The site on this target, a Roadblock/LC7 domain-containing protein from Trinickia violacea, posed a mixed chemical problem. Its strands offered both nonpolar side chains and backbone groups able to form hydrogen bonds, next to a loop rich in methionine. A binder had to cover the greasy surfaces without leaving polar groups buried and unpaired. The structures described here were generated by a model, and all effects on binding were predicted from them, not measured.

Target sequence: MANVDNQSEPLLTLAEYLELSLDEGGLVILARTSEQSFTVYIGDMMDSLGDMRTRGNIAAATALAILEQTSPGWNQIVVGGQTYRFMRTYAQLEEIPATVFTPI

Starting design, a 90-residue helical minibinder: SLKEALEGAREIIEDLEEYLEEYGVDPDLVEEKIDKLEELVEKHPDQGKLIESQVKYITNQKEQGEDLEEIVEQMKNFLEFIDIFVEKNS

Here is the predicted structure of the unmutated complex.
Amino acid sequence: MANVDNQSEPLLTLAEYLELSLDEGGLVILARTSEQSFTVYIGDMMDSLGDMRTRGNIAAATALAILEQTSPGWNQIVVGGQTYRFMRTYAQLEEIPATVFTPI
Amino acid sequence: SLKEALEGAREIIEDLEEYLEEYGVDPDLVEEKIDKLEELVEKHPDQGKLIESQVKYITNQKEQGEDLEEIVEQMKNFLEFIDIFVEKNS
């Protein structure tokens, strides 16, 4: 499916975290930390999981929508007239499965 | 180095892909390659934390009984990440 300009709140939320991660030189990590929420971490590209910083919590519905609207592997989305390119990969934070978004 | 760890992971996954093309999905081979990825992580403890976390995900999915074809797709996803990461940091 071709990427189109998206006005959805889940992709706007992802774009905001991708912008933050680019400013910090890292990547975005989503992990479900309760039934109702995912925690968002920003990590360093070279040691992303050893020096992660918590950046927020988002509703589980929002995080699940992000995962539904993106794919494992290479992604390109247009949000608010800006193009975001990233790789979506799998990761494990101890016993919690997580999703990693790496800006390209 | 991180590059050496990533290249090692690439070789392991590419070897698996070649075998699967010729002989189809073999549970014992998939487990062998996952074991090799775990050994690789142990050889590069300070420079493979991102690798370690992705390999641990795959290992846990296997231990939880995830479908072998899904496991292979996760390994291919990791291979795509390796290719982009090496290019971006070369």

The first design carried K56->E/E80->W/F81->M. In the starting binder, K56 had rested against the target's Q92, E80 against its M87 and F81 against its T89. Predicted binding fell far below that of the start. No reliable pose emerged, so the charge reversal, the bulky tryptophan and the lost phenyl ring could not be judged separately.

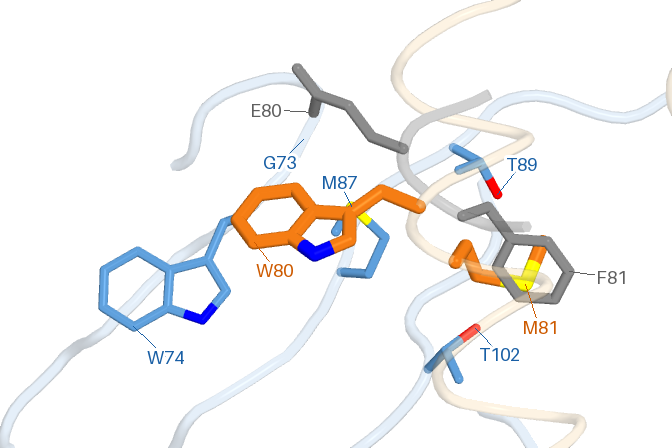
Binder edits E80->W/F81->M near target G73, W74, M87, T89 and T102, with old side chains gray, new ones orange and target residues blue. Dashes in these pictures mark polar contacts in a single prediction; only those that persist from model to model count as bonds in the text.

In K49->R/Y57->R/K88->G, binder K49 had grazed target L49, Y57 had lain against target Y90, A91 and P97, and K88 had hydrogen-bonded to the target backbone at P103. These edits appeared to leave predicted affinity much lower. The model could not place the binder with confidence. Trading an aromatic ring for a charge, or removing a hydrogen-bond donor, might each have contributed.

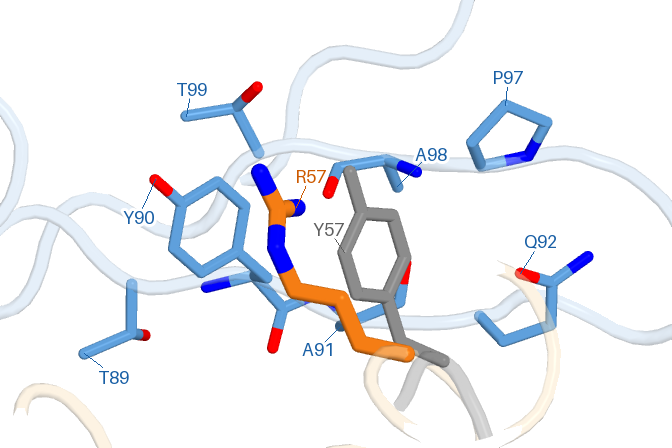
Y57->R, laid onto the earlier pose, near target T89 to T99.

S53->A altered a residue in binder helix 3 whose backbone was hydrogen-bonded to that of target Q92. Placed in the starting design, it shifted predicted binding very favorably and was carried forward. The backbone bond persisted and binder L50 gained packing on target L27, while binder N77 lost its contacts with target R88, T89 and Y90. Alanine suits a helix, but the contacts did not explain so large a gain.

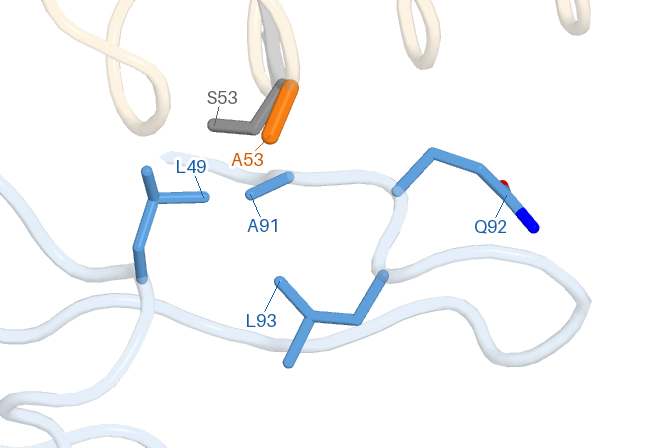
S53->A beside target L49, A91, Q92 and L93.

V41->L/E52->I/K88->R changed binder V41 and E52, neither in steady contact with the target, and K88, the partner of the target's P103 backbone. Their predicted effect was to strengthen binding, and all were kept. Binder R88 preserved the hydrogen bond, L41 brushed target M46, and I52 made no steady contact. Binder Q47 also settled against target M46, while L50 left target L27. Better coverage of the methionine may have helped, but no edit was tested alone.

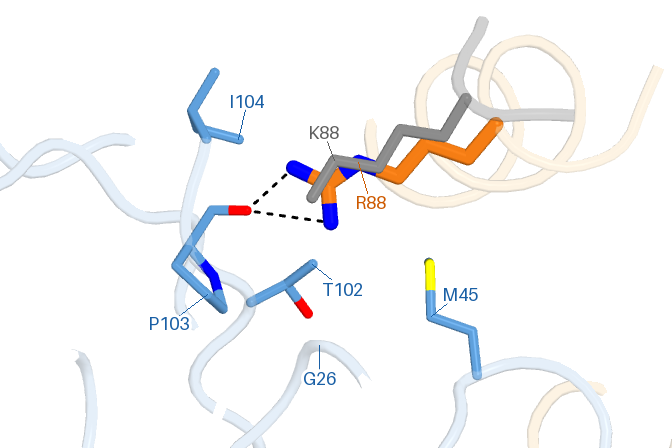
K88->R near target G26, M45, T102, P103 and I104.

A53->S restored serine where the binder's backbone met target Q92. Computed binding was about level with the best design so far, which retained alanine. Serine kept the backbone bond and added a side-chain bond to the same target backbone, to no evident benefit. The earlier advantage of alanine thus seemed to depend on context.

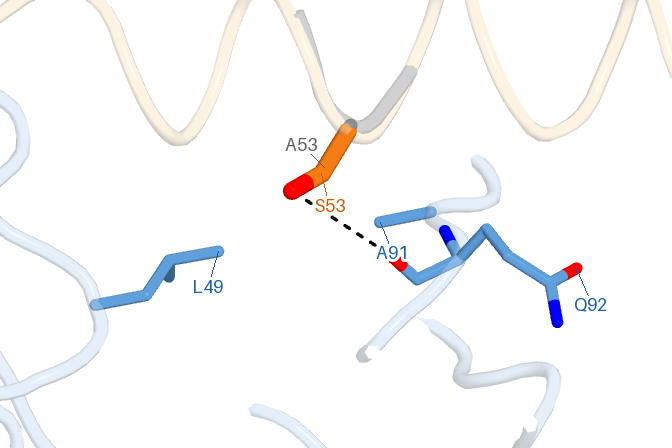
A53->S beside target L49, A91 and Q92.

The design K49->M/A53->L/F81->I replaced binder residues that had touched target L49, the backbone of target Q92 and target M45, respectively. It appeared to lower predicted affinity. Binder M49 reached target S48 and L49, and L53 packed on target L49 and Q92. Binder I81 met target M87, T89 and T102 instead of M45, while I84 lost M87. The added nonpolar contacts perhaps failed to offset this rearrangement along helix 4.

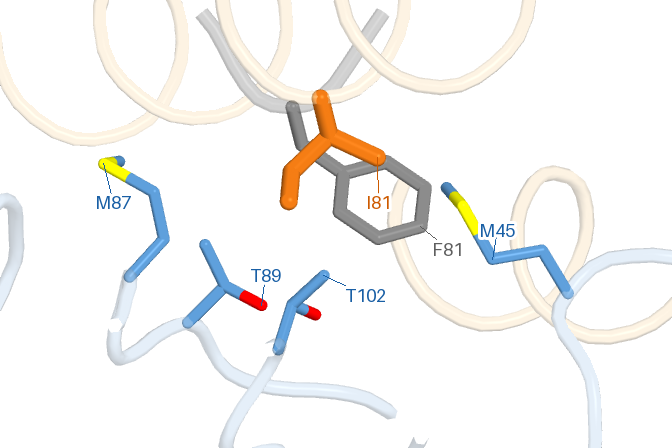
F81->I among target M45, M87, T89 and T102.

Before L50->A/A53->D/I84->E, binder L50 had lightly touched a nonpolar patch including target L27, M45 and L49. Binder A53 had bonded to the target's Q92 backbone, and I84 had packed on target M87 and I104. In the best design so far, these edits shifted predicted binding very unfavorably. The pose became uncertain, plausibly because carboxylates are costly to bury against nonpolar side chains or backbone carbonyls.

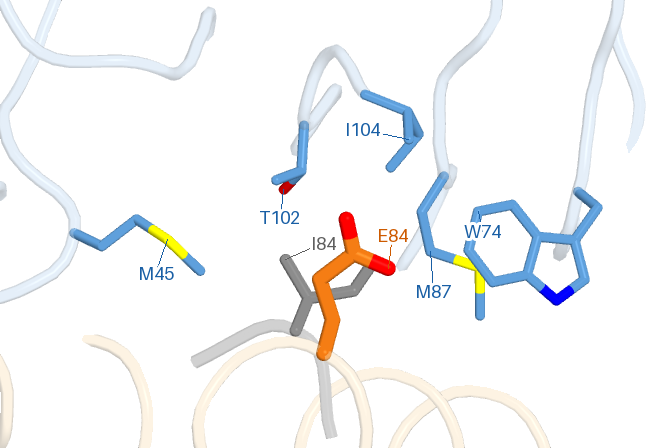
I84->E, laid onto the earlier pose, near target M45, W74, M87, T102 and I104.

L50->T/Y57->V/E80->Q changed the same binder leucine, the tyrosine covering target Y90, A91, Q92 and P97, and the glutamate that hydrogen-bonded to target W74 and packed on M87. The computed effect was to weaken binding greatly. No dependable pose was found. Threonine and valine are short, branched and less suited to helices, and probably could not cover the same surface.

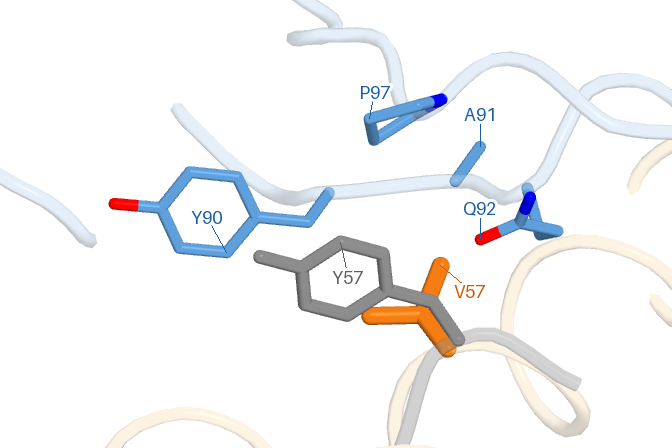
Y57->V, laid onto the earlier pose, near target Y90, A91, Q92 and P97.

Y57->F/E80->H/F81->E again edited the binder's tyrosine on the target strand and its glutamate at target W74, along with F81, which had lain on target M45. Predicted binding was far down on the best design so far, and the complex could not be modelled reliably. Phenylalanine kept the ring at 57, so the cause may have been the missing hydroxyl, the histidine or a charge facing methionine.

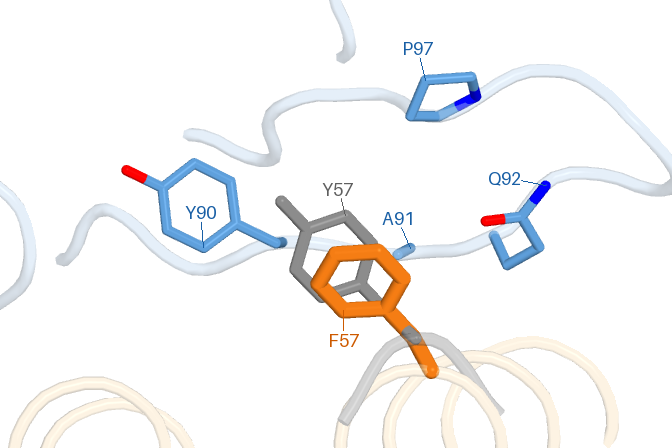
Y57->F, laid onto the earlier pose, near target Y90, A91, Q92 and P97.

In H44->W/Q47->V/K56->L, the binder's loop residue H44 and nearby Q47 had both touched target M46, and K56 had touched target Q92. The edits appeared to leave modelled affinity much lower. With no trustworthy pose, the cause remained open, although greater hydrophobicity at these positions was evidently not enough.

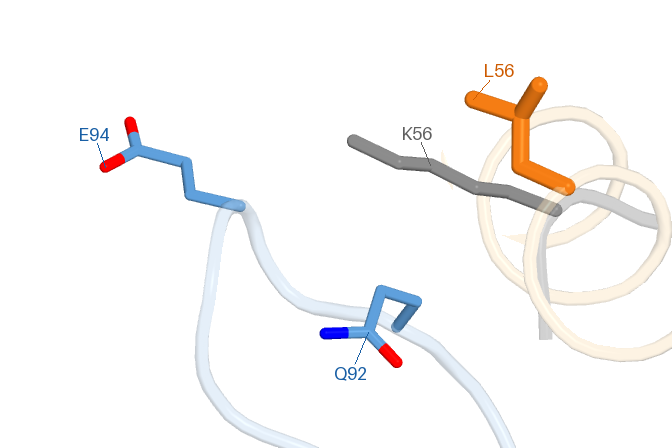
K56->L, laid onto the earlier pose, near target Q92 and E94.

N77->H/I84->A/R88->E ran along binder helix 4, whose original residues had contacted target G73, target M87 and I104, and the target's P103 backbone, respectively. Introduced together, the edits moved predicted binding sharply for the worse. The binder's placement was unresolved. Alanine would fill less nonpolar space than isoleucine, and glutamate could not donate a hydrogen bond as arginine had.

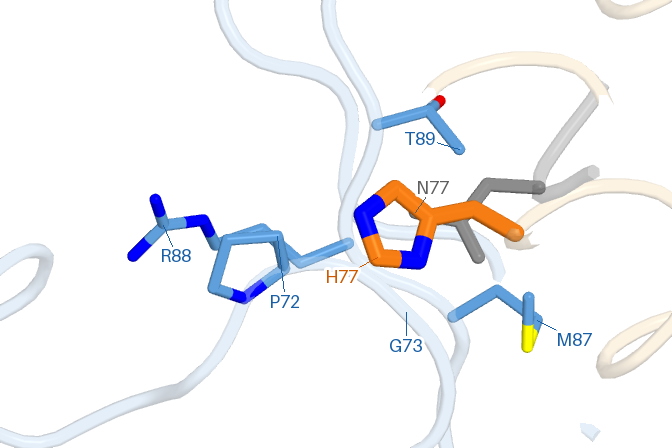
N77->H near target P72, G73, M87, R88 and T89.

A53->Y/E80->A/F81->Y replaced the binder residues at the target's Q92 backbone, at its W74 and M87, and at its M45. The predicted effect was to leave binding roughly as it was, and the edits were not kept. Binder Y53 retained the backbone bond and packed on target Q92 and L93, A80 touched target W74 without a hydrogen bond, and Y81 stayed on target M45. Binder L50 gained target L27 and I29, while I84 lost I104. Gains and losses may have cancelled.

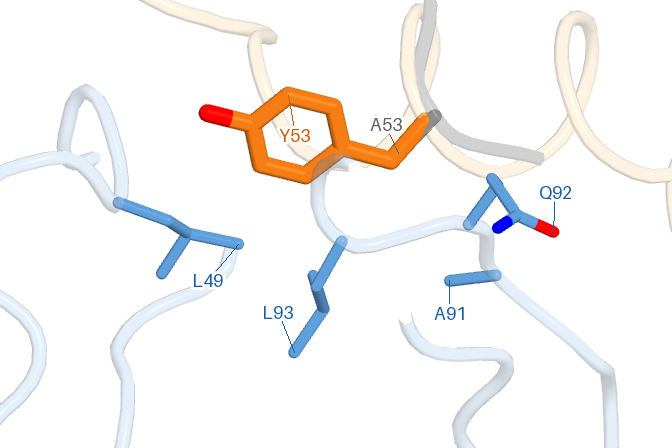
A53->Y beside target L49, A91, Q92 and L93.

E70->D shortened a binder side chain that had only skimmed target Y90. Computed binding was essentially flat, so glutamate stayed. Aspartate made no steady contact, consistent with a peripheral position, and binder I84 slipped off target I104 at no apparent cost.

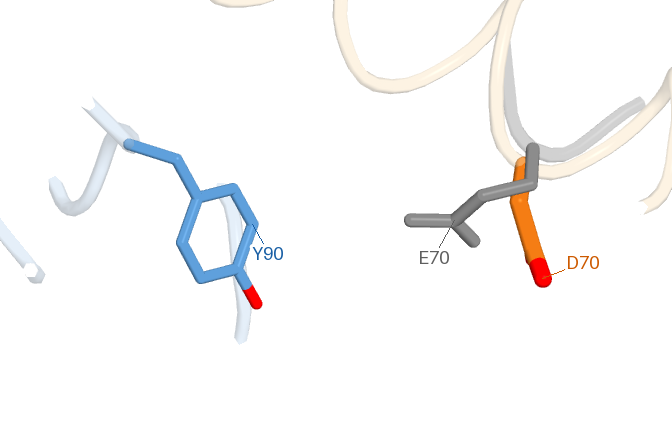
E70->D near target Y90.

D46->E/Q47->K/K49->F lay at the start of binder helix 3, where D46 had no steady partner, Q47 had touched target M46 and K49 had touched target L49. The edits appeared to raise predicted affinity and were carried forward. Binder E46 remained free and K47 stayed on target M46, while F49 spread across target S48, L49 and L93. Binder L50 also reached target M52. The ring's fit against the leucines was a plausible source of the gain.

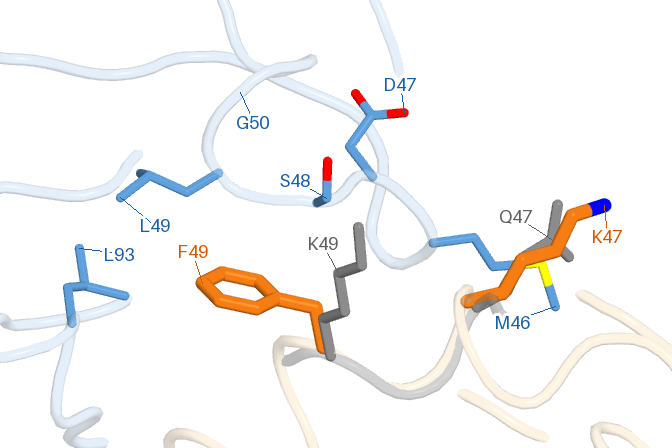
Q47->K/K49->F near target M46, D47, S48, L49, G50 and L93.

A53->S was then repeated in this background, where binder A53 still bonded to the backbone of target Q92. It left predicted binding about where it had been, and alanine was retained. Serine made the same backbone bond, which needs no particular side chain.

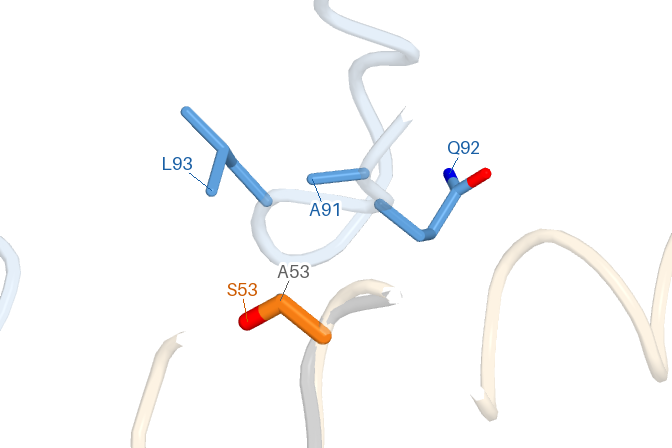
A53->S beside target A91, Q92 and L93.

F49->K reverted only the binder ring that had covered target S48, L49 and L93. Its computed effect was to weaken binding, so phenylalanine stayed. Lysine touched only target L49, binder L50 exchanged target M45 and M52 for L49, and I84 lost target M45. This isolated a contribution from F49, probably because a broad ring covers the leucines better than a flexible, charged chain.

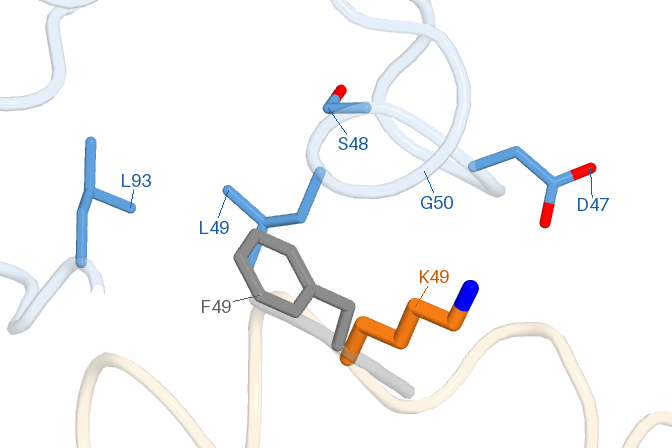
F49->K near target D47, S48, L49, G50 and L93.

In Y57->Q/E70->Q/I84->R, binder Y57 had covered target Y90, A91, Q92 and P97, E70 had grazed target Y90, and I84 had nestled among target M45, W74, M87 and I104. Predicted binding dropped far below the best design so far. No credible pose remained, possibly because polar side chains had replaced both the aromatic and the aliphatic packing.

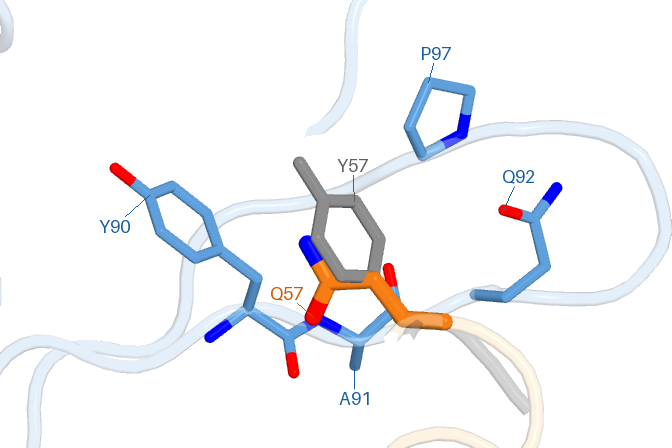
Y57->Q, laid onto the earlier pose, near target Y90, A91, Q92 and P97.

The best design overall carried V41->L/D46->E/Q47->K/K49->F/E52->I/S53->A/K88->R. It had a confidently modelled interface and was predicted to bind far better than the start.

Final sequence: SLKEALEGAREIIEDLEEYLEEYGVDPDLVEEKIDKLEELLEKHPEKGFLIIAQVKYITNQKEQGEDLEEIVEQMKNFLEFIDIFVERNS

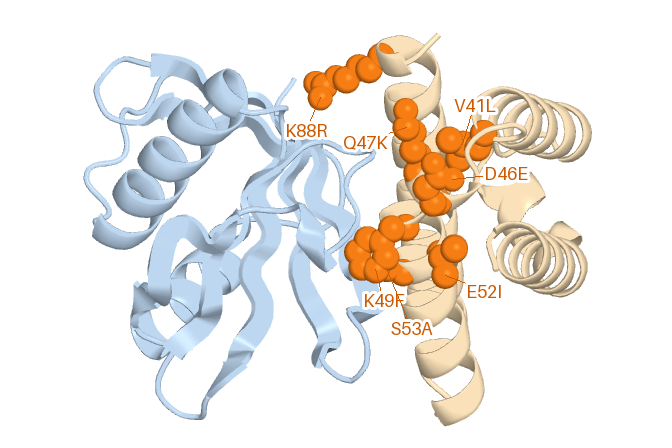
The final complex, with the target pale blue, the binder pale orange and side chains that differ from the start shown as orange spheres.

The predictions favored an interface carried by binder helices 3 and 4. On helix 3, they favored phenylalanine over lysine at 49, against target L49 and L93, the best-isolated preference in the final design. Leucine at 50 faced target L27, M45 and M52, and tyrosine at 57 lay on target Y90, A91, Q92 and P97. Position 53 bonded to target Q92 through its backbone and, in later designs, accepted alanine or serine equally. Binder Q54 and N60 added hydrogen bonds to target T89 and Q92.

On helix 4, the predictions favored aromatic rings at 81 and 85 against target M45, isoleucine at 84 among target M45, W74, M87 and I104, and lysine or arginine at 88 for the target's P103 backbone. The bond from binder E80 to target W74 appeared replaceable. Every design that changed binder L50, K56, Y57 or I84, or removed the basic side chain at 88, was predicted to bind far worse, although always with other edits present. The predictions therefore argued against shrinking these side chains or placing charges on the target's nonpolar patches.